# Mutating a nanobody against a DUF3006 protein

The target is a DUF3006 domain-containing protein from Cystobacterineae, and the sequence here may be a single domain of it. The site takes in strand residues, a short stretch of helix and a neighboring loop.

Target sequence: MIAVIDQLDDDWAVLSTEDGEVRRVPRSALPARAREGDAVELDTMQLDPAATERLRSEIAAARARARKKSEPPGDL

Starting nanobody: QVQLQESGGGLVQAGGSLRLSCAVSGISVSRIFVYWYRQAPGKQRELVAIIMGLDVTWYADSAKGRFTISRDNTKNTVYLQMDNLKPEDTAVYYCNAQYLRGEYWGQGTQVTVSS

Co-folded model of the target and the binder:
Amino acid sequence: MIAVIDQLDDDWAVLSTEDGEVRRVPRSALPARAREGDAVELDTMQLDPAATERLRSEIAAARARARKKSEPPGDL
Amino acid sequence: QVQLQESGGGLVQAGGSLRLSCAVSGISVSRIFVYWYRQAPGKQRELVAIIMGLDVTWYADSAKGRFTISRDNTKNTVYLQMDNLKPEDTAVYYCNAQYLRGEYWGQGTQVTVSS
């Protein structure tokens, strides 16, 4: 199961799954190089760079479709 | 509905061992993180151990090398094996889980370690 690091401070991390669950873990439960926006595999608690890139690409594609339908200043 | 129930606490002499259980109903333990907290009288609740994904665990410094968290998916139960117990381990032990937007706690089990 993939989660994204939504918030990361010196003590705690907040992870969000794609089905909307939230998990809080100590910062030390994650690799030292972890940053907000990184995807984490919850079975291993390791970063998943391919999932991180895939999620970034999916968000960018969704935003491009929304912008194509309306002018940015008058959208939404 | 998600429910958690701790058991296995009791009175034990220093150097002894106990195994706590957290029985979970309403959701599979394989789908959630399960936390063990403890709270001694007059102290703040502290995190002791977490079981996350498959075979991934985390321990507070006070528990490392003495405590082992595990789960049995067939019994839907998480265990905390506590070895080499010390008087400072005396506390009420709680299991905790977060599921969807809810937070669930057991009622706690008392562990008392005598000299």
């Amino acid at each position: 199961m993939i989660a994204v690091i939504d918030q990361l401070d010196d003590d705690w991390a907040v992870l969000s799954t794609e089905d909307g669950e939230v998990r809080r873990v100590p910062r030390s439960a994650l690799p030292a190089r972890a940053r907000e926006g990184d995807a984490v595999e919850l079975d291993t608690m390791q970063l998943d760079p391919a999932a991180t890139e895939r999620l970034r690409s999916e968000i960018a594609a969704a935003r491009a479709r929304a912008r194509k339908k309306s002018e940015p200043p008058g959208d939404l | 509905q998600v429910q958690l129930q701790e058991s296995g606490g009791g009175l034990v002499q220093a150097g002894g061992s106990l195994r706590l259980s957290c029985a979970v109903s309403g959701i599979s333990v394989s789908r959630i993180f399960v936390y063990w907290y403890r709270q001694a009288p007059g102290k703040q609740r502290e995190l002791v151990a977490i079981i996350m994904g498959l075979d991934v665990t985390w321990y507070a410094d006070s528990a490392k090398g003495r405590f082992t968290i595990s789960r049995d998916n067939t019994k839907n139960t998480v265990y905390l094996q506590m070895d080499n117990l010390k008087p400072e381990d005396t506390a009420v032990y709680y299991c905790n889980a977060q599921y969807l937007r809810g937070e669930y706690w057991g009622q706690g089990t008392q562990v008392t370690v005598s000299s």

The target's strand from Glu21 to Pro26 runs through the site and leads to the helical Ser28 and Ala29. Nearby lie its Met1, Trp12 and the segment from Leu42 to Met45. Numbering is sequential along each chain and follows no antibody scheme.

All structures and binding effects described here are computed, not measured. Every mutation is in the nanobody, and each design is compared with the parent sequence, meaning the best one so far.

## Design 1: Ile32Lys, Leu54Tyr and Tyr99Lys

Problem: Ile32 in CDR1 grazes target Arg23, and Tyr99 in CDR3 grazes target Glu21. Leu54 in CDR2 rests against target Asp43, with a hydrogen bond between their backbones. What do two lysines and a tyrosine do here?

Solution: Together they are predicted to impair binding severely. No reliable binding pose emerges, and the damage cannot be assigned to any one mutation.

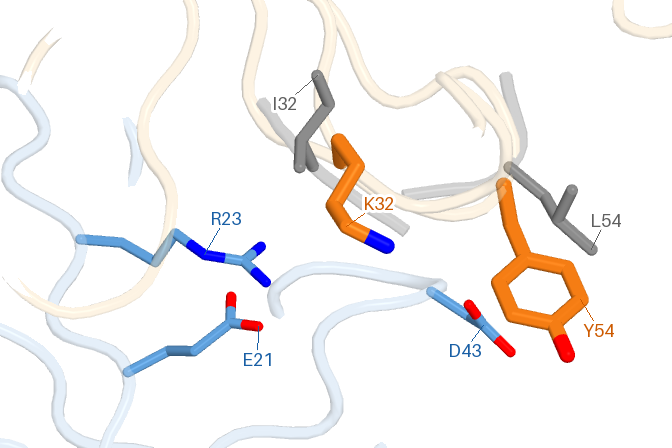
Leu54Tyr and Ile32Lys are laid onto the parent pose, with old side chains gray, new ones orange, and target Glu21, Arg23 and Asp43 blue. The close-ups each come from a single predicted structure, whose polar contacts are dashed; the text follows the consensus of the predictions, so the two can differ.

## Design 2: Tyr99Phe

Problem: Tyr99 only brushes target Glu21. Does it matter if the ring loses its hydroxyl?

Solution: The mutation is predicted to improve binding and joins the parent sequence. Phe99 touches Glu21 just as lightly, so the contacts do not explain the gain.

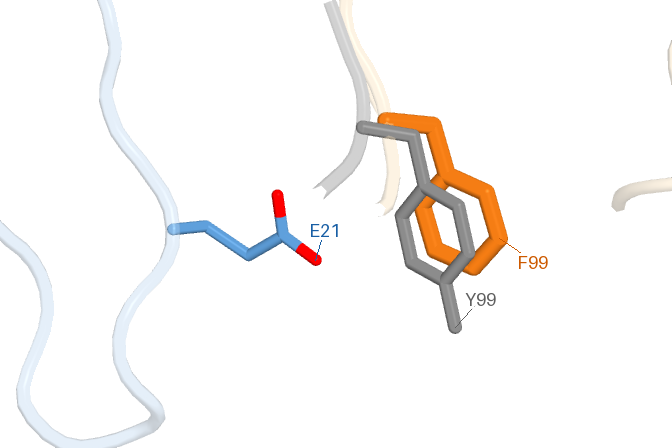
Tyr99Phe is shown beside target Glu21.

## Design 3: Phe33Asp

Problem: Phe33 in CDR1 lies against target Arg23, Val25, Leu42 and Met45. How does a small acid fare in its place?

Solution: Aspartate is computed to be highly unfavorable, leaving no dependable pose. It could in principle pair with Arg23, but the rest of this patch is hydrophobic and probably suits a ring much better than a charge stripped of water.

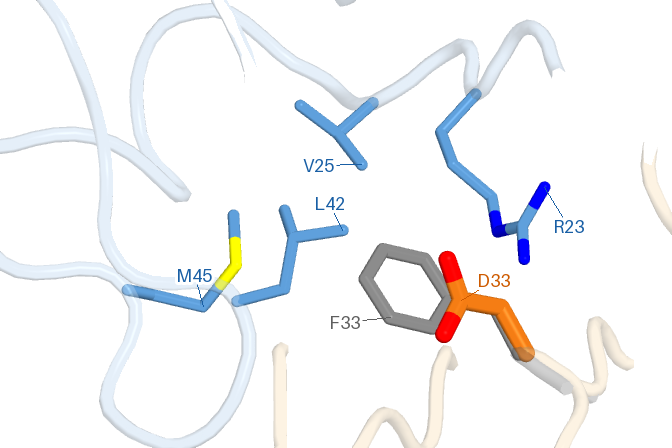
Phe33Asp is laid onto the parent pose among target Arg23, Val25, Leu42 and Met45.

## Design 4: Gly53Arg

Problem: Gly53 in CDR2 scarcely reaches target Leu42 and Asp43. What happens when it gains a long, positive side chain?

Solution: This design is expected to be a much weaker binder. Arg53 forms a salt bridge with Asp43 and contacts target Met1 and Leu42, while binder Phe33 leaves target Met45 and binder Leu54 loses its backbone bond to Asp43. Placing a charge against nonpolar residues may cost more than the salt bridge returns.

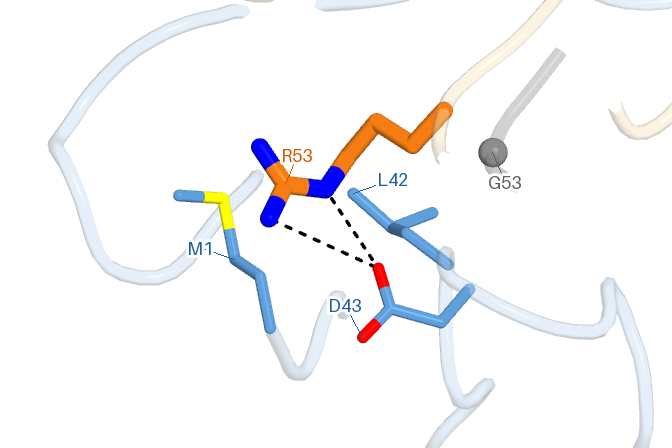
Gly53Arg is shown with target Met1, Leu42 and Asp43.

## Design 5: Ile50Val, Phe99Tyr and Leu100Ile

Problem: Ile50 in CDR2 sits against target Pro26. In CDR3, Phe99 skims target Glu21, and Leu100 makes a backbone hydrogen bond to it. What is the effect of three conservative swaps?

Solution: The set is predicted to be strongly deleterious, and the nanobody cannot be placed with confidence. Phe99Tyr undoes an earlier gain and the shorter valine may cover Pro26 less well, but their separate costs are unknown.

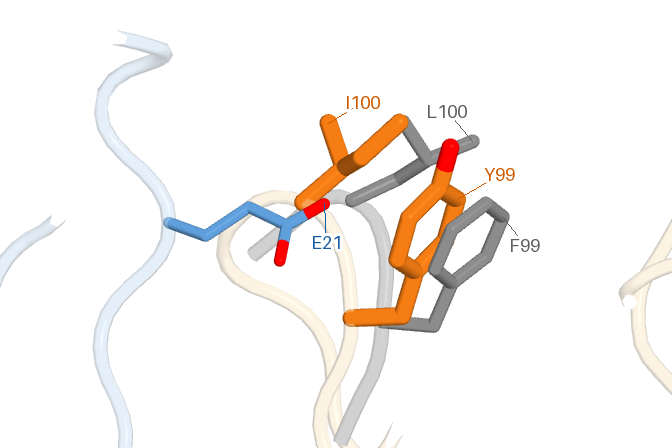
Leu100Ile and Phe99Tyr appear near target Glu21.

## Design 6: Phe33Met

Problem: Phe33 covers target Arg23, Val25, Leu42 and Met45. Can methionine, which is also hydrophobic, do the same job?

Solution: Methionine is predicted to impair binding greatly, with no convincing pose. Hydrophobicity alone seems insufficient, and the patch probably favors a flat, rigid ring over a flexible chain.

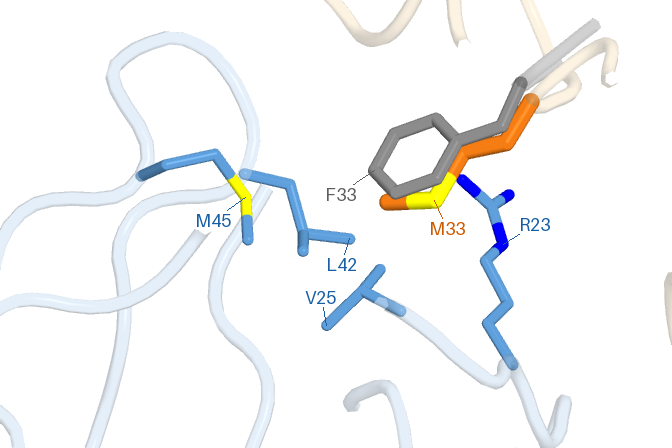
Phe33Met is shown with target Arg23, Val25, Leu42 and Met45.

## Design 7: Leu54Lys

Problem: Leu54 leans on target Asp43 and shares a backbone hydrogen bond with it. What does a positive charge do here?

Solution: Lysine is computed to be favorable and is carried forward. Lys54 keeps both contacts, although binder Leu100 loses its backbone bond to target Glu21. No salt bridge appears, but general attraction to Asp43 on this acidic target is a plausible reason for the gain.

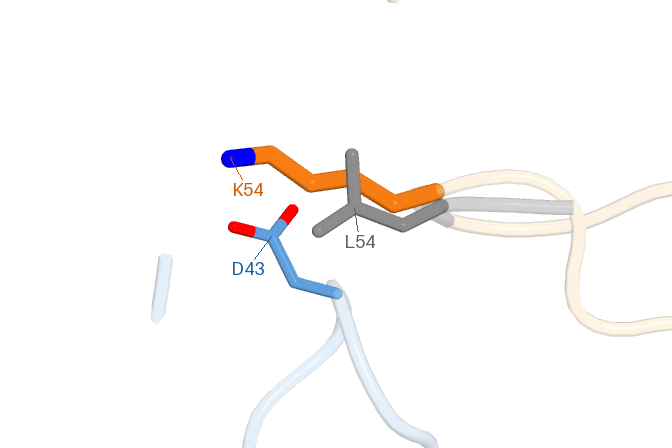
Leu54Lys is shown next to target Asp43.

## Design 8: Trp58Tyr

Problem: Trp58 in CDR2 lies across target Pro26 and Ala29 and hydrogen bonds to target Ser28. How does a smaller aromatic compare?

Solution: The tyrosine design is expected to be a weaker binder. Tyr58 retains only Pro26, and binder Leu47, in the framework, loses contact with target Trp12. A single ring is probably too small to span both the proline and the helix.

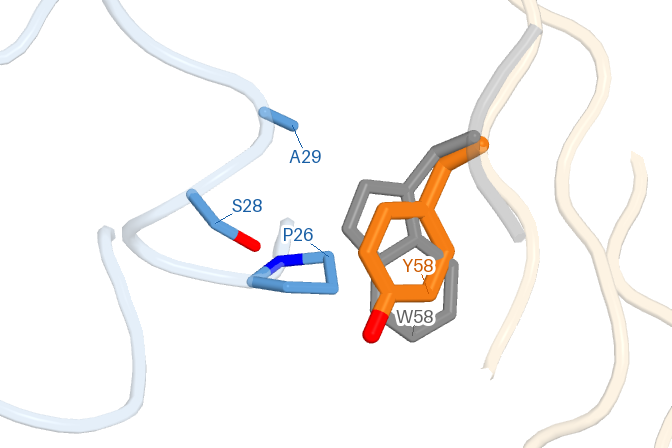
Trp58Tyr appears with target Pro26, Ser28 and Ala29.

## Design 9: Glu103Asp

Problem: Glu103 in CDR3 has no lasting contact with the target. Does shortening it by one carbon change anything?

Solution: The mutation is predicted to be neutral, and the parent sequence stays as it is. Asp103 keeps the charge and likewise makes no regular contact, which probably explains the result.

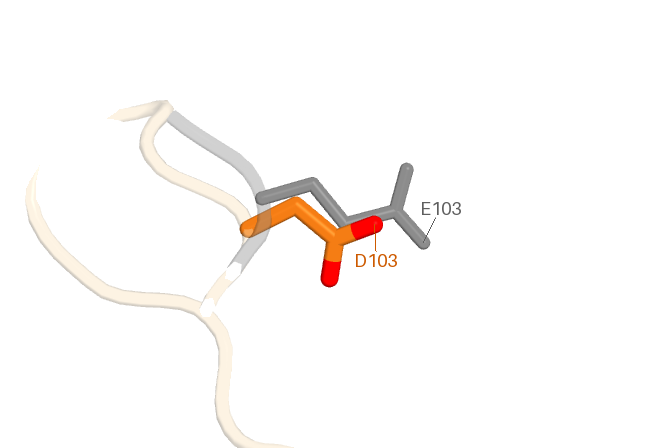
Glu103Asp is shown with no target residue close enough to draw.

## Design 10: Phe33Tyr, Tyr35Lys and Leu100Val

Problem: Phe33 now contacts target Arg23, Val25 and Met45. Tyr35 in CDR1 hydrogen bonds to the backbone of target Arg24, and Leu100 rests on target Glu21. What follows from changing all three?

Solution: The combination is computed to be very unfavorable and yields no trustworthy pose. All three positions meet the same target strand, so several disturbances may add up there.

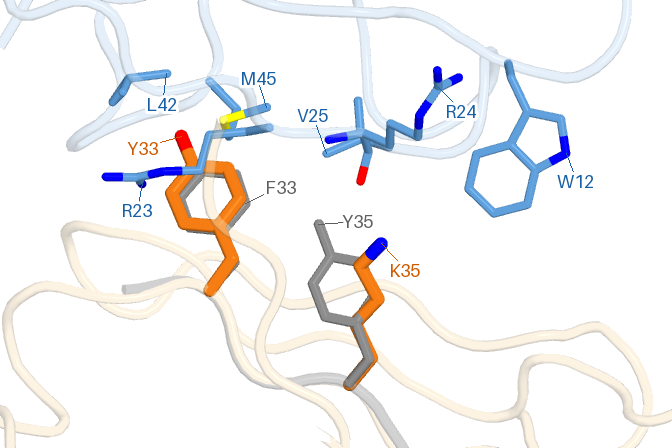
Phe33Tyr and Tyr35Lys are laid onto the parent pose with target Trp12, Arg23, Arg24, Val25, Leu42 and Met45.

## Design 11: Tyr35Trp, Val56Leu and Leu100Tyr

Problem: Tyr35 bonds to the backbone of target Arg24, Val56 in CDR2 touches target Thr44 and Met45, and Leu100 touches target Glu21. What if each grows larger?

Solution: A much weaker binder is expected. The new residues keep their partners, with Trp35 adding packing against Arg24 and Tyr100 a backbone bond to Glu21. Elsewhere, binder Phe33 loses Met45 and binder Lys54 loses its backbone bond to target Asp43. The added bulk may shift the fit, though the contacts do not clearly explain so large a drop.

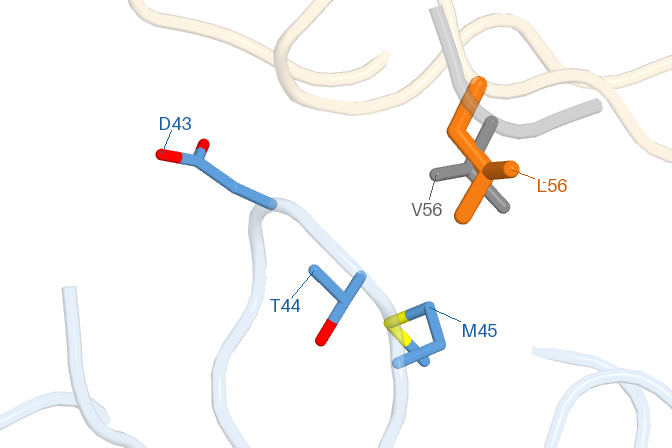
Val56Leu is shown with target Asp43, Thr44 and Met45.

## Design 12: Ile50Phe

Problem: Ile50 presses against target Pro26. Aromatic rings often stack well on proline, so how does phenylalanine fare?

Solution: It is predicted to be strongly deleterious, and no credible pose is found. Binder Leu47 and Trp58 already flank Pro26, probably leaving too little room for another ring.

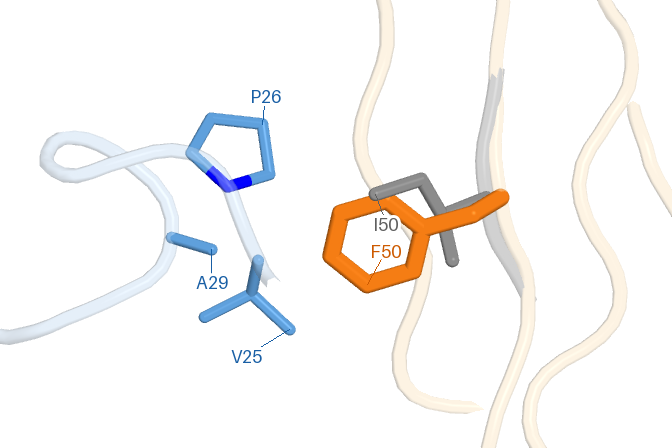
Ile50Phe is laid onto the parent pose near target Val25, Pro26 and Ala29.

## Design 13: Tyr35Met, Gly53Tyr and Phe99His

Problem: Tyr35 bonds to the backbone of target Arg24, Gly53 just reaches target Leu42 and Asp43, and Phe99 now rests on target Glu21. How do their replacements act together?

Solution: They are predicted to impair binding sharply, leaving the pose uncertain. Methionine lacks the hydroxyl that presumably bonds to Arg24, which may contribute, but none of the three is isolated here.

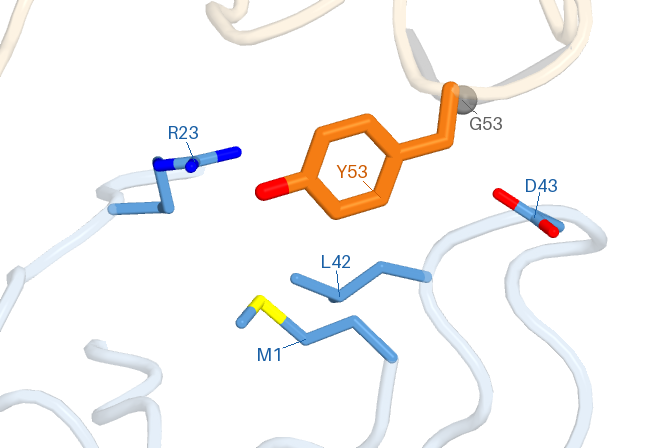
Gly53Tyr is laid onto the parent pose with target Met1, Arg23, Leu42 and Asp43.

## Design 14: Trp58Val

Problem: Trp58 engages target Pro26, Ser28 and Ala29. What does a compact, branched side chain do instead?

Solution: Valine is computed to be highly unfavorable. Val58 touches only Ala29 and binder Leu47 loses target Trp12, although binder Gln98 gains a hydrogen bond to the backbone of target Arg24. Valine fares worse than tyrosine, suggesting that broad ring coverage matters here.

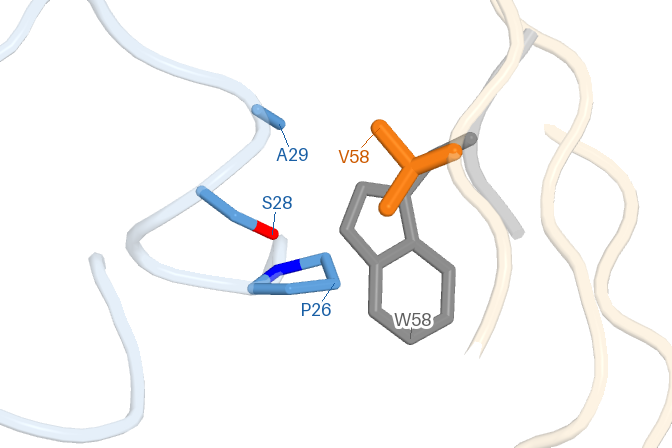
Trp58Val appears with target Pro26, Ser28 and Ala29.

## Design 15: Phe33Tyr

Problem: Phe33 sits on target Arg23, Val25 and Met45. What does adding a hydroxyl do on its own?

Solution: The mutation is predicted to be deleterious, though less so than aspartate or methionine. Tyr33 keeps Arg23 and Val25, trades Met45 for target Leu42, and hydrogen bonds to the Leu42 backbone. Binder Lys54 loses both contacts with target Asp43, so accommodating the hydroxyl may displace the neighboring loop.

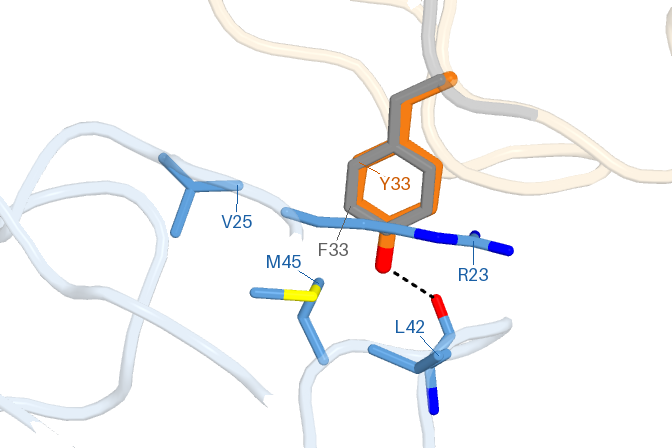
Phe33Tyr is shown among target Arg23, Val25, Leu42 and Met45.

## Design 16: Leu100Lys

Problem: Leu100 lies against target Glu21. What comes of offering that acid an opposite charge?

Solution: The swap is predicted to be neutral and is not kept. Lys100 only brushes target Glu21 and Val22 and forms no salt bridge. Any attraction may simply offset the lost packing.

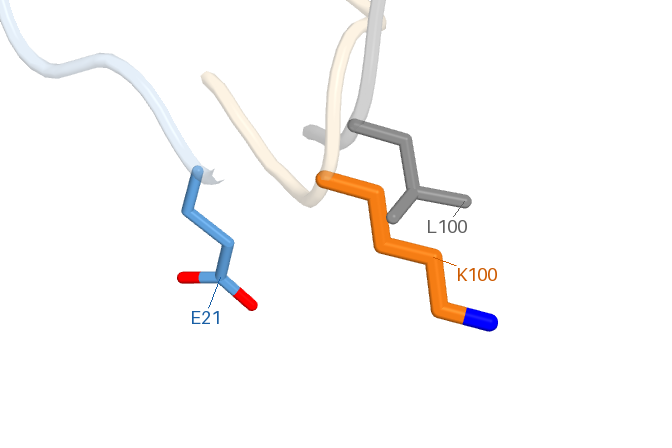
Leu100Lys is shown beside target Glu21.

## Design 17: Ile32Leu, Gly53Phe and Glu103Asp

Problem: Ile32 grazes target Arg23, Gly53 grazes target Leu42 and Asp43, and Glu103 has no regular partner. What does this trio of mutations do?

Solution: It is predicted to be beneficial, and all three enter the parent sequence. Phe53 settles against Arg23 and Leu42, while Leu32 and Asp103 make no lasting contact. Binder Leu100 regains its backbone bond to target Glu21, but binder Arg31 and Lys54 lose theirs to Arg23 and Asp43, respectively. An uncharged ring may suit this patch where arginine does not, although Gly53Phe is never tested alone and cannot take sole credit.

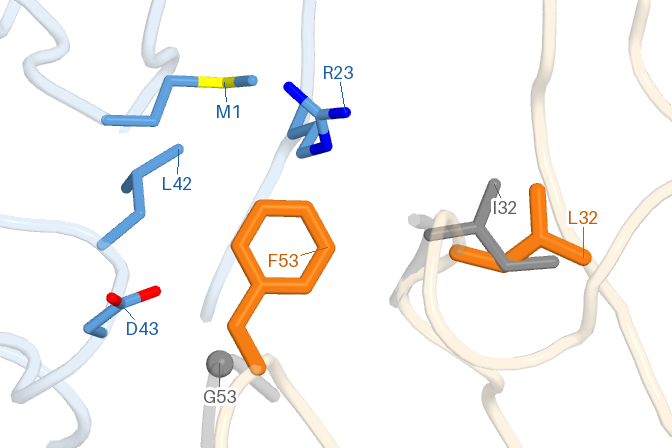
Gly53Phe and Ile32Leu appear with target Met1, Arg23, Leu42 and Asp43.

## Design 18: Lys54Leu

Problem: Lys54 still touches target Asp43, now without the backbone bond. How does the original leucine fare in this setting?

Solution: The reversion is predicted to impair binding severely, with no reliable pose. This supports a preference for positive charge near Asp43, perhaps a stronger one once the backbone bond is gone.

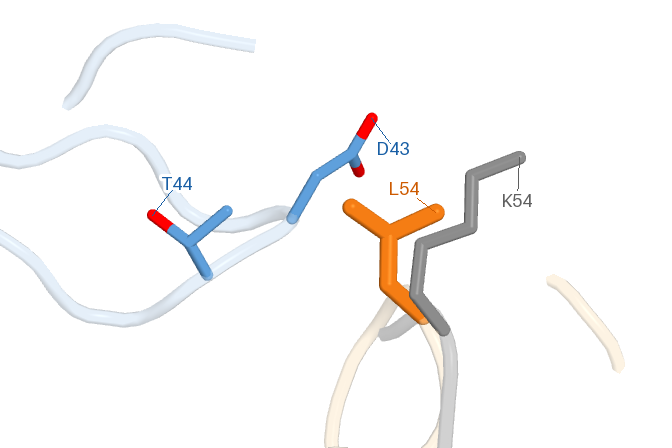
Lys54Leu is laid onto the parent pose beside target Asp43 and Thr44.

## Design 19: Tyr35Ser, Lys54Pro and Phe99Ile

Problem: Tyr35 bonds to the backbone of target Arg24, Lys54 contacts target Asp43, and Phe99 skims target Glu21. What do three smaller residues do?

Solution: This design is expected to be a far weaker binder. Ser35 has no stable contact, while Pro54 still meets Asp43 and Ile99 still skims Glu21. Binder Gln98 now packs against Arg24 and bonds to its backbone, and binder Asp103 forms a salt bridge with it. These gains may not repay the loss of the tyrosine's bond and the lysine's charge.

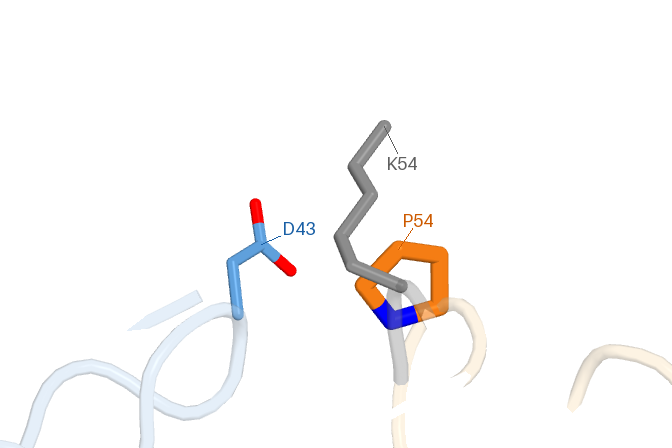
Lys54Pro is shown next to target Asp43.

## The resulting nanobody

Design 17 is the best overall, carrying Ile32Leu, Gly53Phe, Leu54Lys, Tyr99Phe and Glu103Asp. It is expected to be a much stronger binder than the starting nanobody, and its interface is modelled with confidence.

Final sequence: QVQLQESGGGLVQAGGSLRLSCAVSGISVSRLFVYWYRQAPGKQRELVAIIMFKDVTWYADSAKGRFTISRDNTKNTVYLQMDNLKPEDTAVYYCNAQFLRGDYWGQGTQVTVSS

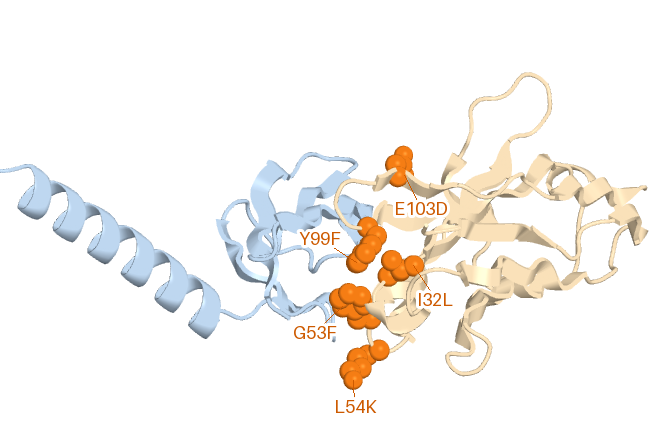
The whole final complex shows the target in pale blue and the binder in pale orange, with side chains that differ from the start as orange spheres.

## What this target wants from a binder

The predictions favor an interface carried by aromatic residues in CDR1 and CDR2. Binder Phe33 suits target Arg23 and Val25 better than any replacement tried, and binder Trp58 spans target Pro26, Ser28 and Ala29 as smaller residues do not. Binder Tyr35 bonds to the backbone of target Arg24 and looks worth keeping, though it is only ever changed alongside other positions. Around these rings, the binder's Leu47, Ile50, Met52 and Val56 supply nonpolar packing against target Trp12, Pro26, Thr44 and Met45.

At the target's loop, the predictions favor binder Lys54 beside Asp43 and, less certainly, binder Phe53 against Leu42. Near target Glu21, they prefer phenylalanine to tyrosine at binder position 99 and accept leucine or lysine at 100.

They argue against an acid or a flexible chain at binder position 33, a ring at 50, arginine at 53 and a smaller residue at 58. They also show that a new salt bridge or hydrogen bond is no guarantee of progress, since several designs gain one and are still predicted to bind more weakly.